# Mutations in a minibinder against an adhesin domain-containing protein

The target is an adhesin domain-containing protein from Thermococcaceae.

Target sequence: MRFEGIEEVWMKLVDVDLKIAAWDRDYVELNPRSEKGIKVRVKDGRLSVDYKALWKLGKTIKRDRGLEPLELRVPFGVPVSVGIKRGEVTAEGVRFESLSVGECKTSLKGCIIGDLISAVSTLSGSVVVKEKASVMAIAGRVTLKVEELDGDIKAVSNMGILKLAIPIDSDASIKVEDNGGVVKLEGINPKDPILGDGRNTVTLRAEIGGILELSILEGDEDDI

Starting binder sequence: DDEAAVIIAIGSVLWVYRRVRKKGQSDPFFTPKTRRTIRLLLDFYGVTEDEAVAAFEKWMRENS

This is the structural model for those sequences.
Amino acid sequence: MRFEGIEEVWMKLVDVDLKIAAWDRDYVELNPRSEKGIKVRVKDGRLSVDYKALWKLGKTIKRDRGLEPLELRVPFGVPVSVGIKRGEVTAEGVRFESLSVGECKTSLKGCIIGDLISAVSTLSGSVVVKEKASVMAIAGRVTLKVEELDGDIKAVSNMGILKLAIPIDSDASIKVEDNGGVVKLEGINPKDPILGDGRNTVTLRAEIGGILELSILEGDEDDI
Amino acid sequence: DDEAAVIIAIGSVLWVYRRVRKKGQSDPFFTPKTRRTIRLLLDFYGVTEDEAVAAFEKWMRENS
């Protein structure tokens, strides 16, 4: 399915394995395995996708069999907002205005992030912070390498584990808000928590039961 | 089981937000965008904010 003139994408998915990548074309391509039960709307330059793939049967089908596949290609820089209940998410080069995942395994590669919320799920990968980002790990595990820190980031771990690595050449001021969890700084002087000129604020908060670790990304690390 | 854990986790976020708001303060982590995202998760799991908060409060009582 091809869509031209798209300025933003909204997706609400249940029991879907999503593969999304940006590309160097000016149109959106949506490739479901089956067009049954997929609701697609275009209004005022917004592509809206609502897909609840057999979610009742999905609860009785073991995850090792995979869920309903959905592939999406979006032009670079088109903001994408995704909410997913159960599924695997793989994303490359996507600009996420919002990404909300519950009971998911999520892998990001070079994605620009706005609001990222991971609830009872595993999320990992590499991201770019432009202007402003917010990351929340809620009773799950989030591990992110920040490839570029060109804006402010706020990170919260609430009953979860959030590991964030920022580049060694970052211009960052680190602010720790002590809210009953554990915040660990690795490779950063807690008495002088400034990197470079400090122009980008990195705010860290660990709430009840939360663990948050900030570290320095020292080049081409292959493993997260 | 996993659904119950997600509901409790969402409740924990809302519980913190409600306490900050009750003190007449704002939480810079709980923006209107974050509120909309939390509502999407609640809708996915078929629960209200009050039910999620109640689930977290119950969890706290049982694990303290």
């Amino acid at each position: 399915m091809r869509f031209e003139g798209i300025e933003e994408v909204w997706m609400k998915l249940v029991d879907v394995d999503l593969k999304i990548a940006a590309w160097d074309r000016d149109y959106v391509e949506l490739n479901p395995r089956s067009e049954k039960g997929i609701k697609v709307r275009v209004k005022d330059g917004r592509l809206s996708v609502d897909y609840k793939a057999l979610w009742k049967l999905g609860k009785t089908i073991k995850r090792d069999r995979g869920l309903e596949p959905l592939e999406l290609r979006v032009p670079f820089g088109v903001p994408v907002s995704v909410g997913i209940k159960r599924g695997e998410v793989t994303a490359e080069g996507v600009r996420f205005e919002s990404l909300s995942v519950g009971e998911c395994k999520t892998s990001l590669k070079g994605c620009i992030i706005g609001d990222l919320i991971s609830a009872v799920s595993t999320l990992s990968g590499s991201v770019v912070v432009k202007e402003k980002a917010s990351v929340m790990a809620i009773a799950g595990r989030v591990t992110l390498k920040v490839e570029e820190l060109d804006g402010d980031i706020k990170a919260v771990s609430n009953m979860g584990i959030l590991k964030l690595a920022i580049p060694i050449d970052s211009d960052a001021s680190i602010k720790v808000e002590d809210n009953g969890g554990v915040v660990k700084l690795e490779g950063i002087n807690p008495k002088d928590p400034i990197l470079g000129d400090g122009r980008n604020t990195v705010t860290l908060r660990a709430e009840i039961g939360g663990i948050l670790e900030l570290s320095i990304l020292e080049g081409d690390e292959d493993d997260i | 089981d996993d659904e119950a854990a997600v509901i409790i986790a969402i409740g924990s976020v809302l519980w913190v937000y409600r306490r900050v708001r009750k003190k007449g303060q704002s939480d810079p982590f709980f923006t209107p965008k974050t509120r909309r995202t939390i509502r999407l998760l609640l809708d996915f799991y078929g629960v209200t904010e009050d039910e999620a908060v109640a689930a977290f409060e119950k969890w706290m009582r049982e694990n303290s």

Every structure and outcome here is a computational prediction, and none has been measured.

## Tyrosine in place of Ala5

Our first design puts tyrosine in place of the binder's Ala5, and the result is a large predicted gain. On the first helix, alanine only grazes the target's Val120, whereas tyrosine lies against Val120, Ala139 and Met159. The ring probably covers a nonpolar patch that a methyl group cannot span. We carry Tyr5 forward.

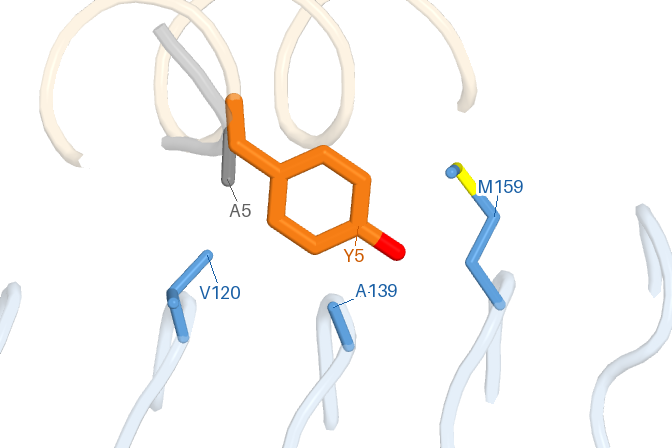
Tyrosine in place of Ala5, with the old side chain in gray, the new one in orange, and target residues Val120, Ala139 and Met159 in blue. Only one of the repeated predictions is pictured each time, with dashes for its possible hydrogen bonds; the description keeps to bonds found in a majority of the models.

## Leucine in place of Ile10

Leucine in place of Ile10 is computed to be unfavorable against the best design so far. Both first-helix side chains merely brush the target's Ile138, and leucine also skims Ala119. Elsewhere, the binder gains a contact at Phe30 but loses some at Ser12 and Lys33, so the altered branching may shift how it sits. Ile10 stays.

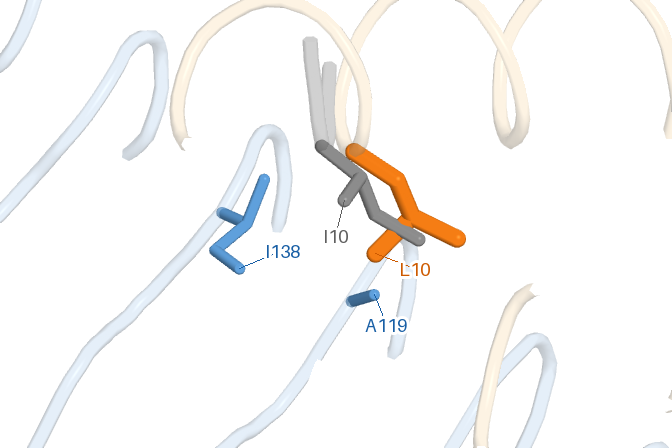
Leucine in place of Ile10, beside target residues Ala119 and Ile138.

## Asparagine in place of Val13

With asparagine in place of Val13, the modelled interface deteriorates sharply. This first-helix valine nestles against the target's Met136, Ile138 and Asn158. The variant cannot be placed reliably, but a polar amide is plausibly a poor partner for methionine and isoleucine.

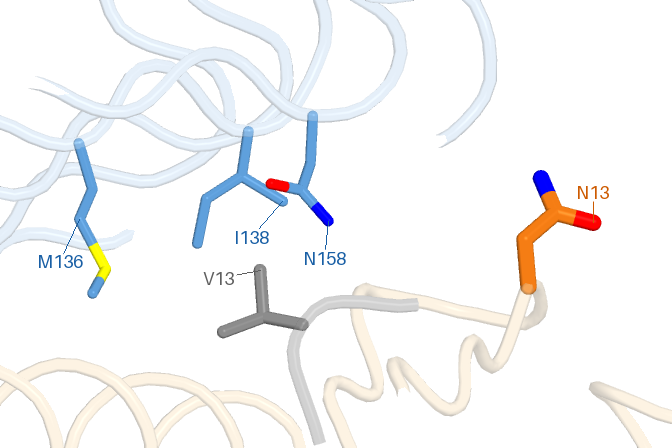
Asparagine in place of Val13, overlaid on the earlier design's pose, with target residues Met136, Ile138 and Asn158.

## Leucine in place of Val6

Next comes leucine in place of Val6, which is far inferior by the score. From the first helix, valine rests against the target's Glu103 and Val120, while leucine leaves the binding arrangement uncertain. Both are hydrophobic, so size or shape is the likely problem.

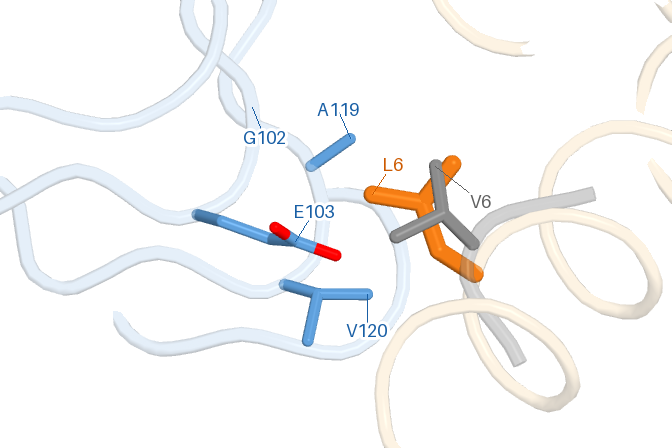
Leucine in place of Val6, among target residues Gly102, Glu103, Ala119 and Val120.

## Tyrosine in place of Phe44

On the second helix, tyrosine in place of Phe44 brings a large predicted loss. Phenylalanine sits among the target's Lys12, Val14, Gly83, Ile84 and Lys85, with a backbone hydrogen bond to Lys85. Add one hydroxyl and we get no dependable model of the complex, which suggests a snug site with little room for a polar tip.

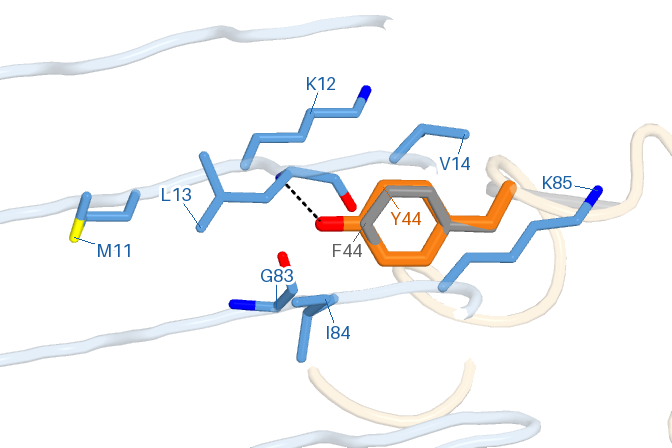
Tyrosine in place of Phe44, with target residues including Lys12, Val14, Gly83, Ile84 and Lys85.

## Isoleucine in place of Leu41

Isoleucine in place of Leu41 is computed to be strongly unfavorable. Leucine reaches from the second helix to the target's Ser100, and the variant has no trustworthy placement. Branching nearer the backbone may fit poorly among the current neighbors, though that contact alone does not explain so large an effect.

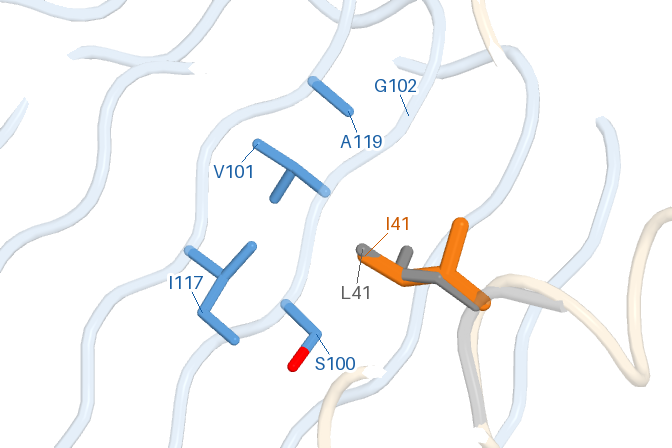
Isoleucine in place of Leu41, near target residues Ser100, Val101, Gly102, Ile117 and Ala119.

## Valine in place of Trp15

Back on the first helix, valine in place of Trp15 makes the modelled interface deteriorate badly. Tryptophan leans on the target's Ile208, a loop residue. We cannot trust the variant's geometry, but valine is probably too short to supply the same hydrophobic cover.

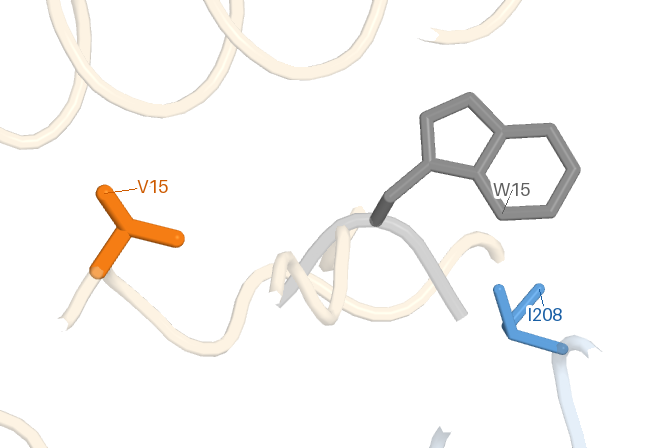
Valine in place of Trp15, overlaid on the earlier design's pose, with target residue Ile208.

## Alanine in place of Tyr45

Alanine in place of Tyr45 gives a steep predicted loss. This second-helix tyrosine lies against the target's Lys85 and Glu103 and forms a hydrogen bond with Glu103. Alanine has neither ring nor hydroxyl, which may be why the prediction finds no convincing complex.

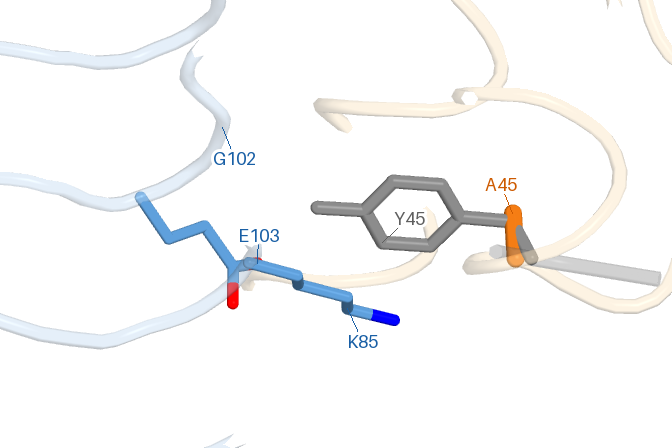
Alanine in place of Tyr45, beside target residues Lys85, Gly102 and Glu103.

## Valine in place of Ile38

By the score, valine in place of Ile38 is far inferior to the best design so far. Isoleucine on the second helix meets the target's Ile117, but valine, one carbon smaller, keeps no consistent contact. The binder's Ser12 and Val16 also lose the target's Ile208, although Phe56 picks up Met159. That carbon seems to help seat the wider interface.

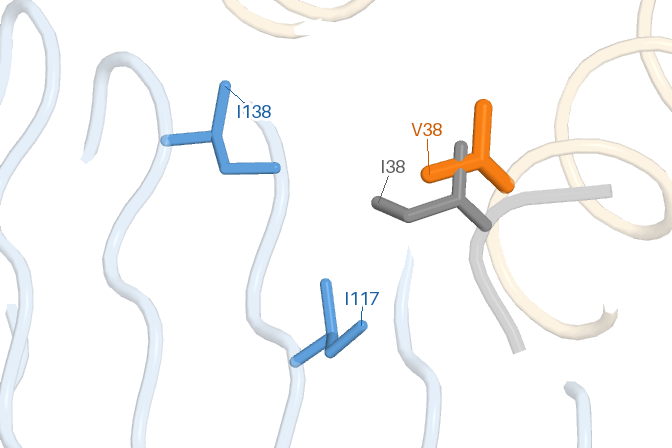
Valine in place of Ile38, with target residues Ile117 and Ile138.

## Leucine in place of Asp27

In the loop after the first helix, leucine in place of Asp27 is computed to be unfavorable. Aspartate forms a salt bridge with the target's Arg205. Leucine still touches that arginine, but nonpolar contact apparently does not make up for the charge pair. We keep Asp27.

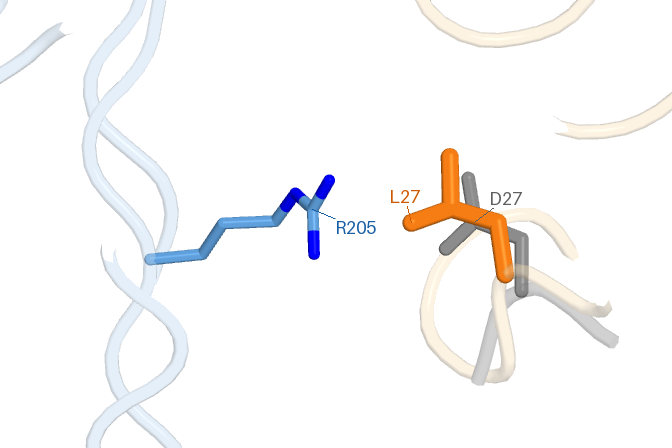
Leucine in place of Asp27, next to target residue Arg205.

## Arginine in place of Val20

With arginine in place of Val20, the modelled interface improves. Valine at this first-helix position has no lasting contact with the target. Arginine comes near the target's Arg205, a like charge, which does not explain the gain. The target's Glu177 and Glu207 are nearby, however, and may attract it. Arg20 joins Tyr5 in the best design so far.

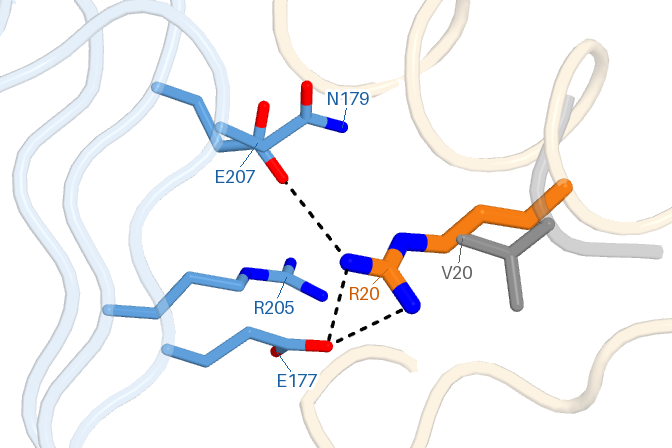
Arginine in place of Val20, with target residues Glu177, Asn179, Arg205 and Glu207.

## Asparagine in place of Thr37

Asparagine in place of Thr37 is far superior by the score. Threonine on the second helix presses against the target's Ile117, while asparagine only skims Ser98, Ser100, Asp115 and Ile117. But look at its neighbors: the binder's Thr34 gains a hydrogen bond to the target's Asp115, and Leu41 now reaches Val101. The amide may suit this largely polar patch and let the helix settle. We carry Asn37 forward too.

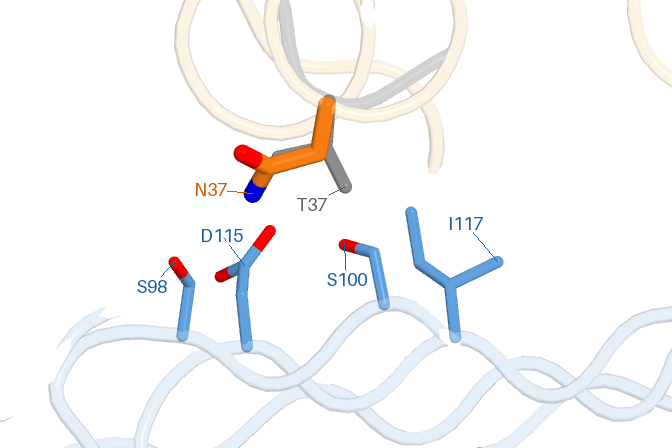
Asparagine in place of Thr37, near target residues Ser98, Ser100, Asp115 and Ile117.

## Isoleucine in place of Ala9

Isoleucine in place of Ala9 yields a predicted loss. From the first helix, alanine lightly touches the target's Val120, Ile138, Ala139 and Met159, and isoleucine engages them fully. Yet the binder's Tyr5 loses Ala139 and Met159, and Ser12 loses Met159. The bulkier residue appears to crowd its neighbors off the patch, so Ala9 stays.

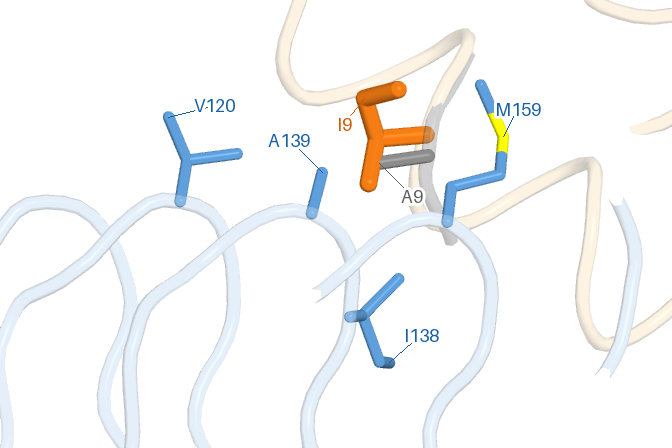
Isoleucine in place of Ala9, among target residues Val120, Ile138, Ala139 and Met159.

## Isoleucine in place of Leu41, alongside Arg20 and Asn37

Isoleucine in place of Leu41 now scores about level with the best design so far. Leucine contacts the target's Ser100, Val101 and Ile117. Isoleucine gives up Val101, while the binder's Thr34 gains the target's Met136. This same mutation is strongly unfavorable in the earlier prediction, so its effect seems to depend on the surrounding sequence. We retain Leu41.

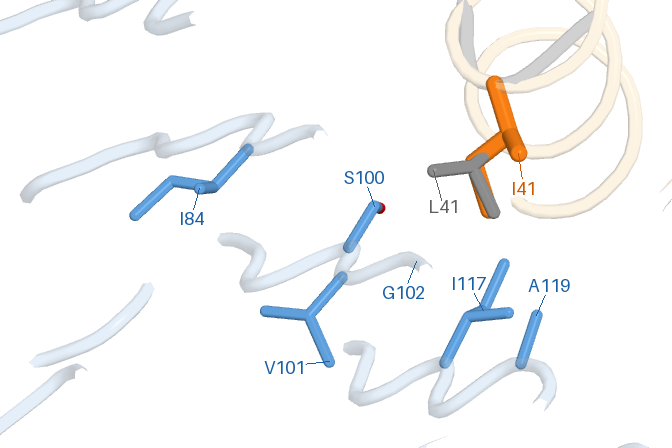
Isoleucine in place of Leu41, with target residues including Ser100, Val101 and Ile117.

## Lysine in place of Arg20

Lysine in place of Arg20 is computed to be roughly neutral. In the best design so far, arginine forms salt bridges with the target's Glu177 and Glu207. Lysine lacks them and remains near the target's Arg205. Positive charge may therefore matter more than those particular bridges. Arg20 stays.

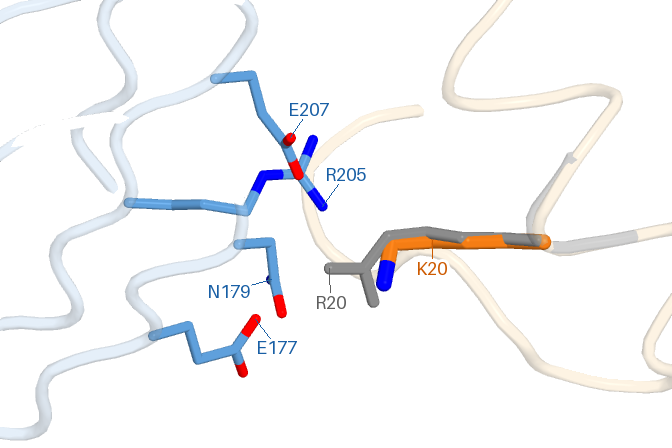
Lysine in place of Arg20, near target residues Glu177, Asn179, Arg205 and Glu207.

## Glycine in place of Glu3

Glycine in place of Glu3 leaves the score essentially unchanged. Early in the first helix, glutamate forms salt bridges with the target's Lys85 and Arg86, whereas glycine just grazes Glu103. Perhaps those bridges add little, or new contacts from the binder's Thr34 and Phe56 compensate. We keep Glu3.

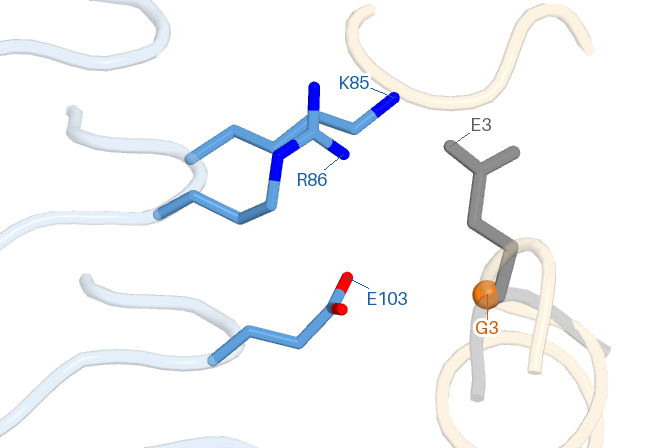
Glycine in place of Glu3, with target residues Lys85, Arg86 and Glu103.

## Tyr5, Arg20 and Asn37 together

The best design overall has tyrosine in place of Ala5, arginine in place of Val20 and asparagine in place of Thr37. It is far superior to the start by the score, and its interface is predicted with confidence.

Final sequence: DDEAYVIIAIGSVLWVYRRRRKKGQSDPFFTPKTRRNIRLLLDFYGVTEDEAVAAFEKWMRENS

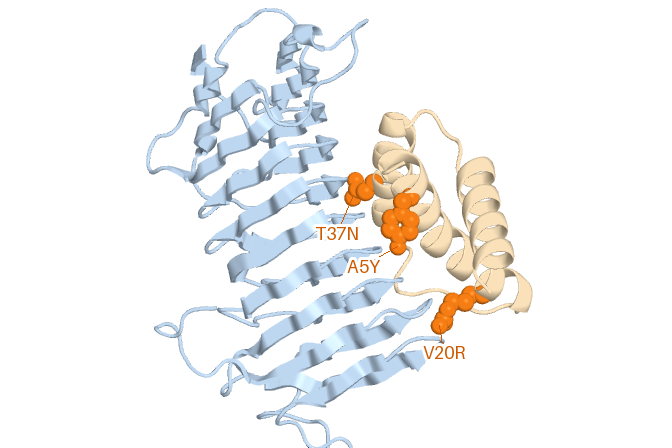
The final complex, with the target in pale blue, the binder in pale orange, and the side chains of Tyr5, Arg20 and Asn37 as orange spheres.

So what does this target want? On the binder's first helix, the predictions favor large aromatics at positions 5 and 15 to cover nonpolar target loops, compact valines at 6 and 13, a small residue at 9 and isoleucine at 10. On the second helix, they favor Ile38 against the target's Ile117, Phe44 by Val14 and Gly83, and Tyr45 bonded to Glu103. Leucine is the safer choice at 41.

Among polar residues, they favor asparagine at 37, a positive charge at 20 near the target's glutamates, and aspartate at 27 facing its Arg205. They disfavor extra bulk at 6 or 9, added polarity at 13 or 44, and shorter side chains at 15, 38 or 45.